The target is the chemotaxis protein CheY from Acetobacter, possibly one domain of it: MTARGRVHVVDDDADVRGSLDSLLRSENFEIFLHENSAVFLEAYDPLMPACLLLDIRLEKEDGLEVQEKLLAEDIRLPVVIMTGHGDVPSAVRSMKQGAVDFLSKPFSDDALLAALDKALSADRERLRAQNDRSALDALYATLTPREKDVAILAVSGLMNKQIAAELGIETITVKVHRGKVMRKMEARSLADLVRMLEALGVRIWRDRRTVG

The starting design is a 72-residue minibinder: MKLSKSEIRDALLILYNLMKILARRAREAGEEEELKRVWRKIREELDREPFSKYPKVYRRNVKKYIEEELER

Modelled complex:
Amino acid sequence: MTARGRVHVVDDDADVRGSLDSLLRSENFEIFLHENSAVFLEAYDPLMPACLLLDIRLEKEDGLEVQEKLLAEDIRLPVVIMTGHGDVPSAVRSMKQGAVDFLSKPFSDDALLAALDKALSADRERLRAQNDRSALDALYATLTPREKDVAILAVSGLMNKQIAAELGIETITVKVHRGKVMRKMEARSLADLVRMLEALGVRIWRDRRTVG
Amino acid sequence: MKLSKSEIRDALLILYNLMKILARRAREAGEEEELKRVWRKIREELDREPFSKYPKVYRRNVKKYIEEELER
Repeated sequence: MTARGRVHVVDDDADVRGSLDSLLRSENFEIFLHENSAVFLEAYDPLMPACLLLDIRLEKEDGLEVQEKLLAEDIRLPVVIMTGHGDVPSAVRSMKQGAVDFLSKPFSDDALLAALDKALSADRERLRAQNDRSALDALYATLTPREKDVAILAVSGLMNKQIAAELGIETITVKVHRGKVMRKMEARSLADLVRMLEALGVRIWRDRRTVG
Repeated sequence: MKLSKSEIRDALLILYNLMKILARRAREAGEEEELKRVWRKIREELDREPFSKYPKVYRRNVKKYIEEELER
């Protein structure tokens, strides 16, 4: 069974936490309840998609201060604010600080679920893009210097014989390096490798006579 | 040279992905003990500059991965 998403809740009211636990579990969310921001920070896994449902008014800390703490810790998960009746100024300040949504108490189940789904969708996209880039960087890091040379020349359009001449090695050796490049980069085709190196920002080879 | 918070985060994420790739390849090649020596060194360096200045939430997760690999 695939969970609907991970939801961290910071609210110091045990009745609110209990009500949220019951509802969100019944809706197939994976819920993590925290009475304060310190407990949340110890539990939070920045490599897993999640969102934070944060009460703006906590007994021993201000939710706006919690948002500042997240920024200082370089935590990028989306934050949905829960506000009390008539606390529009706090909601506005929270949104200016980067919260992705707010819910004014009392809020409907539908409003809560919609806000959480939207926040989780955004975090999945953020983490996927971040992971795709860092995974690609990691693959490239496994290439030897010679394999990087061959990869750059191949994506620049040189044929094996031309690569061999440029690097001062045998054509058969280029074929071996090229095979290793494709395997280590997990590239399915030369076009795929081109896309990968372009995404990495790797400098393409240029004829030295043309560049000067 | 001063690295930004985002640059340090990116470095930690690349390291995390690289460790996964190298661990898989080391297991396939029967070279896990050599790789474990590298993991122990990395674990030690995560608490030293420049990584010690980066917020601990991300460093904690990299350390957790290393501990899991060392226990294999």

The site has two parts. Binder helix 1 lies along a helical stretch of the target from Gln130 to Thr142, with salt bridges at either end, from Arg9 to target Asp74 and from Arg24 to target Glu186. Binder helix 3 meets target Leu41 to Leu47, where acidic and nonpolar side chains mix. All structures and binding outcomes described here come from computation rather than measurement. Each variant is made from, and compared with, the best design so far, called the template.

The first variant combines N17I and K56I, and predicted affinity falls. In helix 1, Ile17 packs against target Ser134, Ala135 and Ala138 but cannot make the asparagine's hydrogen bond to Ser134. In helix 3, Ile56 contacts target Glu73 and gives up the lysine's salt bridge to Glu42. Either polar loss could be responsible.

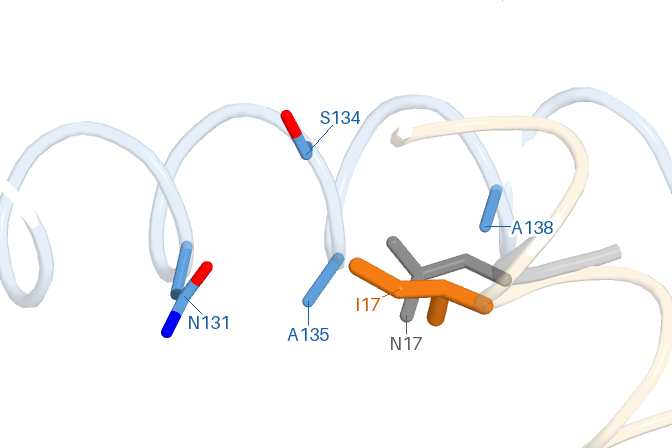
N17I beside target Asn131, Ser134, Ala135 and Ala138, with the old side chain gray, the new one orange and target residues blue. In every panel, a dashed line is a polar contact in that particular model; a bond that most other predictions lack is treated as absent in the text.

P55K is superior by the score and becomes the template. In the binder loop before helix 3, proline only grazes target Glu73 and Asp74, whereas lysine packs against Ile75. Binder Tyr58 replaces Tyr16 against target Leu47, and binder Tyr65 gains a hydrogen bond to target Asp45. Removing proline's backbone constraint may let helix 3 settle differently.

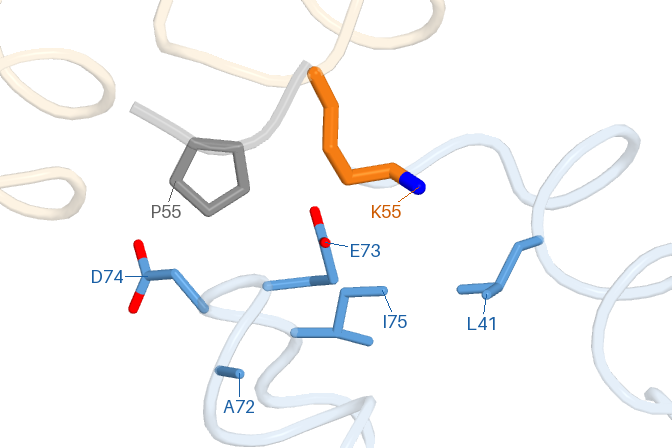
P55K with target Leu41 and Ala72 to Ile75.

Together, L18F, Y58W and R60P are expected to reduce affinity greatly. In the template, Leu18 rests on target Ala138 and Tyr58 on target Pro46 and Leu47, but the variant cannot be placed reliably. Larger rings may crowd these contacts, and proline may distort helix 3.

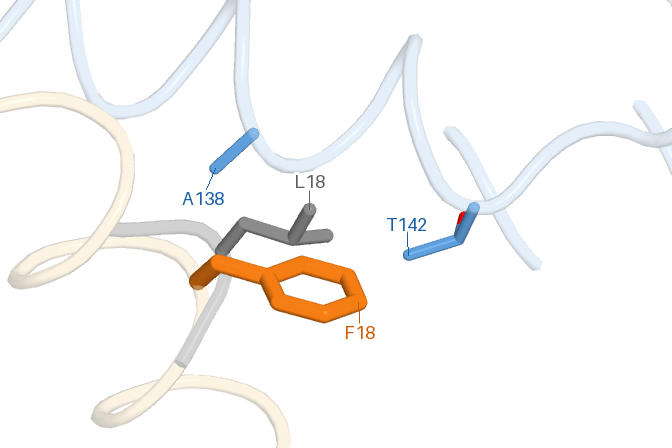
L18F with target Ala138 and Thr142.

With L13I, predicted affinity falls steeply. Both isomers pack from helix 1 against target Gln130 and Ser134, so the local contacts do not explain the drop. Farther away, binder Lys5 and Tyr54 lose hydrogen bonds to target Ala72 and Asp74. Branching nearer the backbone perhaps disturbs the seating of the helix.

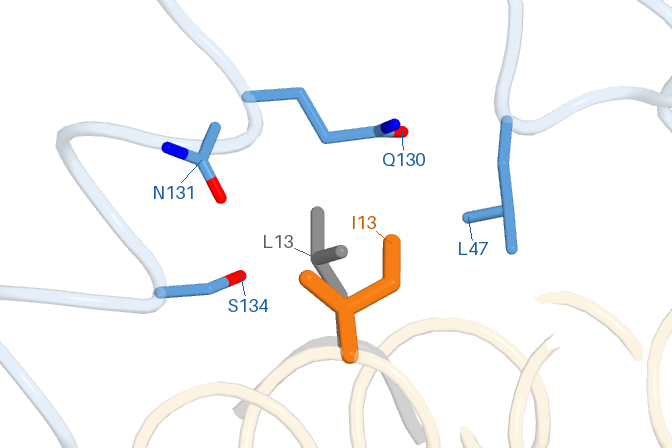
L13I with target Leu47, Gln130, Asn131 and Ser134.

Y54F leaves predicted affinity about level, and the template stands. Without its hydroxyl, this binder loop residue neither hydrogen-bonds to nor packs against target Asp74, which suggests that the contact is dispensable.

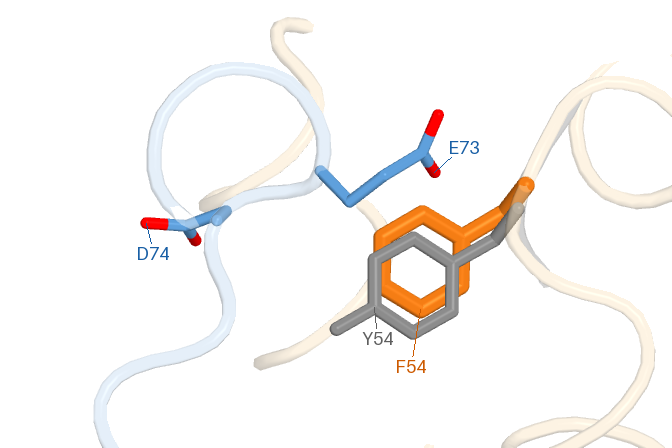
Y54F with target Glu73 and Asp74.

The L18Q variant is far inferior by the score. Binder Leu18 offers a nonpolar surface to the methyl group of target Ala138, and with a polar amide there the modelled complex has no dependable arrangement. Leucine may support the interface, the binder's own fold, or both.

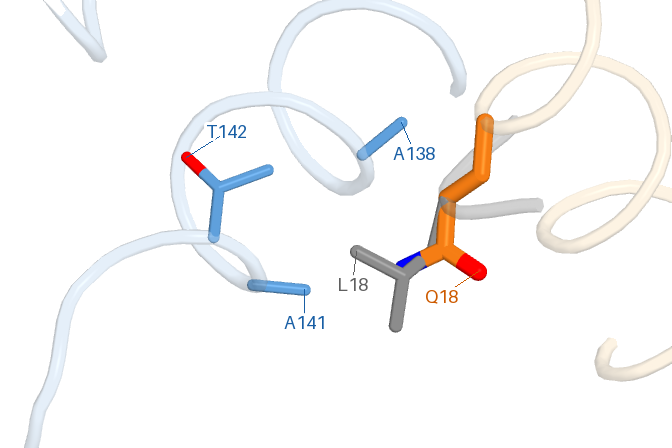
L18Q with target Ala138, Ala141 and Thr142.

Combining L13H, N17S and V57S is expected to reduce affinity. His13 adds hydrogen bonds to target Gln130 and Asn131, but the short Ser17 loses the asparagine's bond to Asn131 and its packing against Ala135. In helix 3, Ser57 touches target Glu42 as valine does. New hydrogen bonds need not be a net gain, since polar groups must shed water to form them.

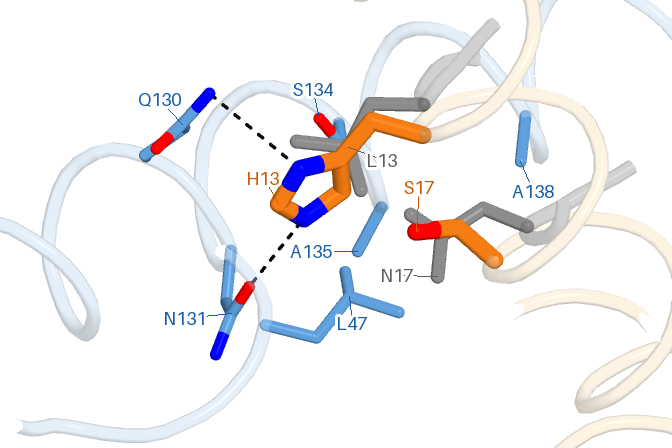
L13H and N17S with target Leu47, Gln130, Asn131, Ser134, Ala135 and Ala138.

K55Y scores about the same as the template and is not kept. The ring lies against target Glu73 and Asp74 instead of Ile75, while binder Tyr58 trades target Leu47 for a hydrogen bond to the Asp74 backbone. Gains and losses appear to cancel.

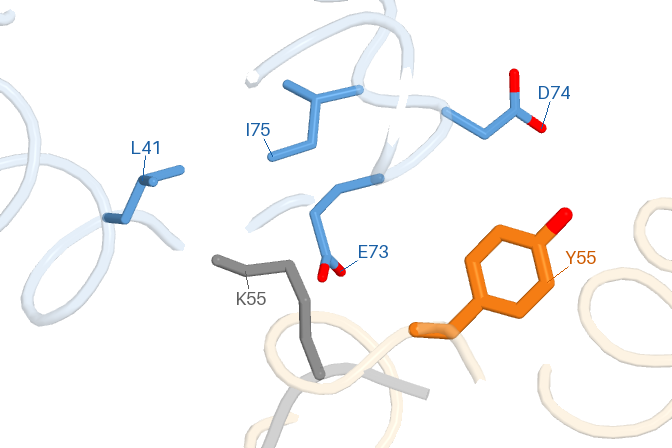
K55Y with target Leu41, Glu73, Asp74 and Ile75.

When N17G, Y54F and N61H come together, predicted affinity falls sharply. Gly17 forfeits the contacts with target Asn131, Ser134 and Ala135, and may loosen helix 1. In helix 3, His61 exchanges a hydrogen bond to target Asp45 for one to the Tyr44 backbone. Since Y54F alone is neutral, suspicion rests on the other two mutations.

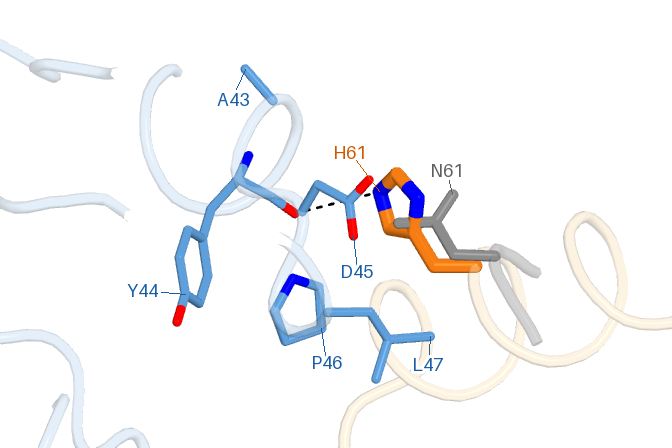
N61H with target Ala43 to Leu47.

S6Q with N17D is markedly inferior by the score. No reliable pose emerges, so the template's contacts are the only guide. Binder Ser6 scarcely reaches target Asp74, while Asn17 sits against target Ser134 and Ala135, where partly burying a negative charge could be costly.

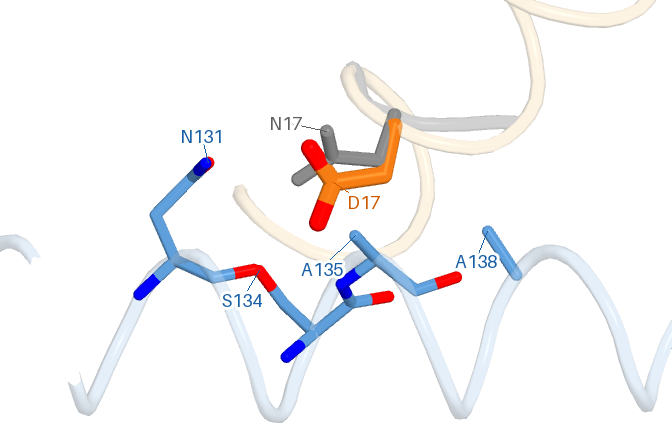
N17D, with the variant laid onto the template's pose, near target Asn131, Ser134, Ala135 and Ala138.

The next variant carries D10N, N17F and Y65R, and predicted affinity rises, so all three enter the template. Phe17 gives up a hydrogen bond but spreads across target Asn131, Ser134 and Ala135, whose modest side chains plausibly leave room for a ring. Asn10 remains marginal, and Arg65 in helix 3 keeps contact with target Leu47 without the tyrosine's bond to Asp45. Binder Lys55 also gains hydrogen bonds to the target backbone at Leu41 and Tyr44. The ring is an attractive explanation, but its effect is not isolated.

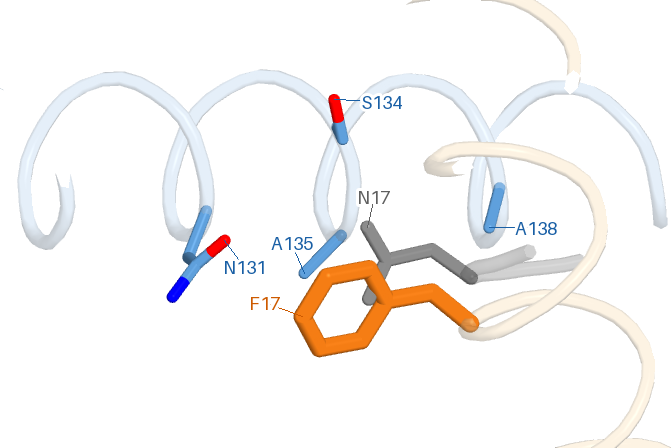
N17F with target Asn131, Ser134, Ala135 and Ala138.

V62N and the reversion R65Y are expected to reduce affinity substantially. Both helix 3 positions lose their hold on target Leu47, and the binder shifts. Earlier templates accommodate Tyr65, so replacing the nonpolar valine with an amide seems the likelier cause.

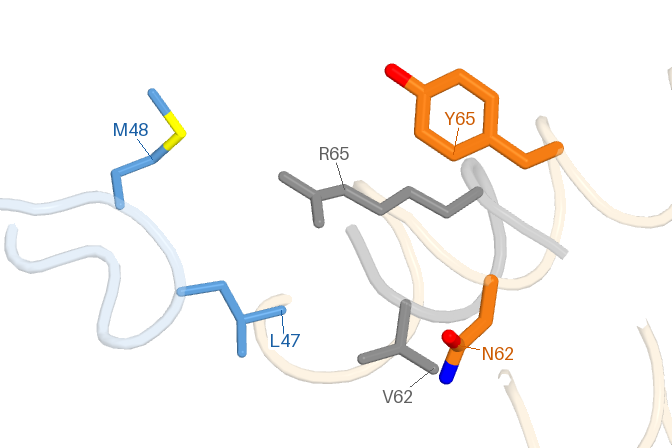
R65Y and V62N with target Leu47 and Met48.

The double charge reversal K5E and R24E is inferior by the score. It removes salt bridges at opposite ends of helix 1, from Lys5 to target Glu73 and from Arg24 to target Glu186. These acidic patches probably prefer positive partners, although the two losses cannot be weighed separately.

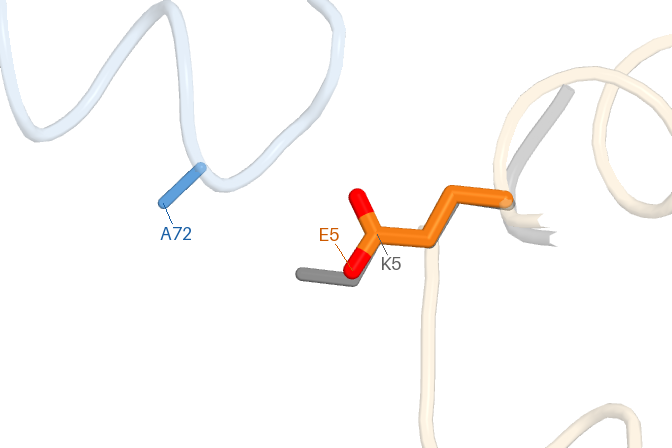
K5E near target Ala72, with the old binder laid onto the new pose.

F17Y makes no appreciable difference to predicted affinity, and phenylalanine stays. Either ring covers target Asn131, Ser134 and Ala135, so the hydroxyl appears to be tolerated without adding anything.

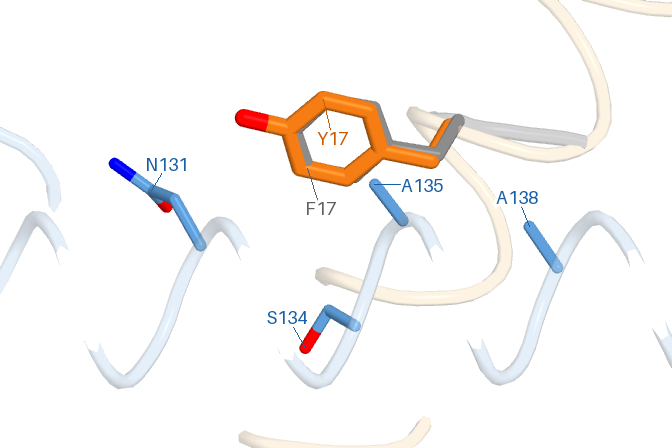
F17Y with target Asn131, Ser134, Ala135 and Ala138.

Pairing S6R with K55I is expected to enhance affinity, and both are carried forward. Near the start of helix 1, Arg6 packs against target Asp74, bringing positive charge to an acidic loop. Ile55 relinquishes the lysine's hydrogen bonds to target Leu41 and Tyr44 and lies against Glu73 and Ile75. Helix 3 adjusts, with Val57 meeting target Tyr44 and Arg60 bonding to the backbone of target Glu42. The benefit could come from either mutation or both.

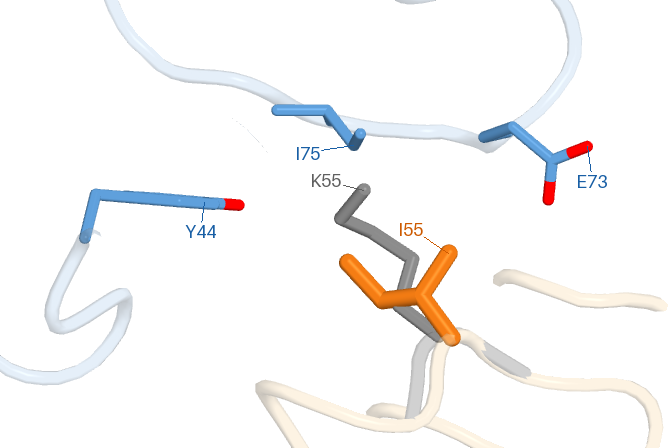
K55I near target Tyr44, Glu73 and Ile75, with the old binder laid onto the new pose.

With R9K, predicted affinity holds steady and the template is unchanged. Lysine preserves both the salt bridge to target Asp74 and the hydrogen bond to its backbone, and like arginine it sits near the positive target Arg76. Either cation seems to serve.

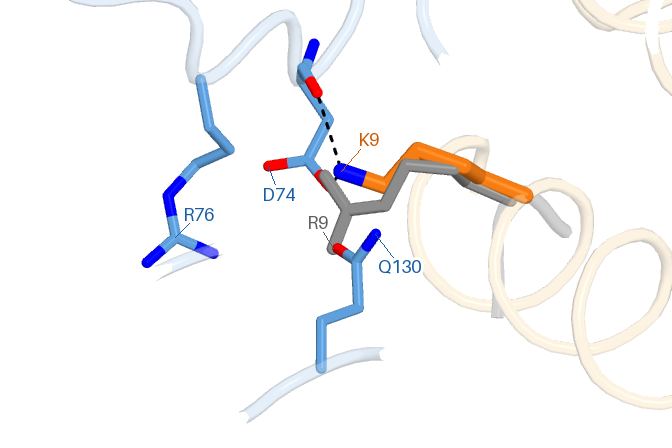
R9K with target Asp74, Arg76 and Gln130.

R60N is roughly equivalent by the score and is not adopted. The shorter side chain loses the hydrogen bond to the backbone of target Glu42, implying that this contact contributes little.

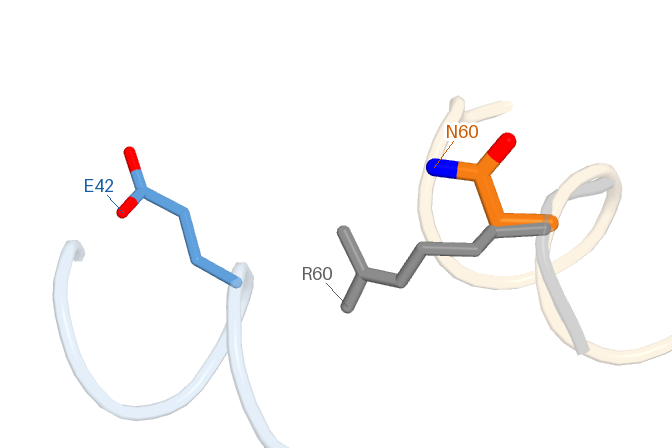
R60N with target Glu42.

The best design overall is the template formed by S6R and K55I. It differs from the start by S6R, D10N, N17F, P55I and Y65R, is far superior to it by the score, and has a confidently predicted interface.

Its sequence is: MKLSKREIRNALLILYFLMKILARRAREAGEEEELKRVWRKIREELDREPFSKYIKVYRRNVKKRIEEELER

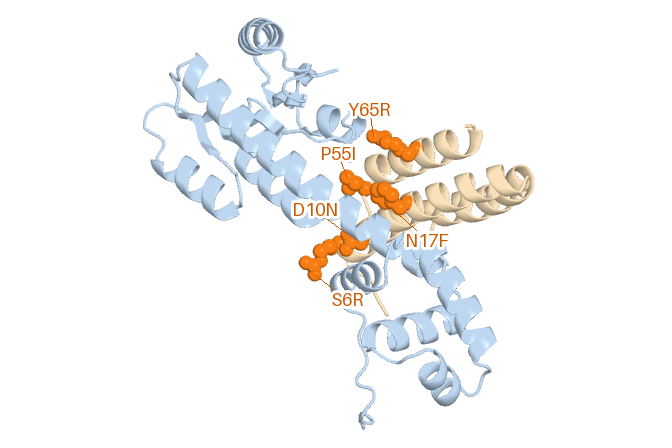
The final complex, with the target pale blue, the binder pale orange and the side chains that differ from the start as orange spheres.

Against this target, the predictions favor a nonpolar face on binder helix 1, with Leu13, Ile14, Phe17 or Tyr17, and Ile21 covering target Gln130 to Leu139, and with leucine retained at 18. Positive side chains flank that face: binder positions 5, 6 and 9 meet target Glu73 and Asp74, while Arg24 and Arg25 reach target Glu186 and Thr142. Binder Ile55 rests on target Ile75, Tyr58 covers target Pro46 and Leu47, and Arg65 both touches Leu47 and pairs with target Asp45. The hydrogen bonds from binder positions 54 and 60 appear optional.

The clearest things to avoid in the binder are isoleucine at 13 and glutamine at 18. On the weaker evidence of combined mutations, the predictions also disfavor very small or acidic residues at 17, acids at 5 and 24, asparagine at 62, and bulkier rings at 18 and 58 together with a proline in helix 3.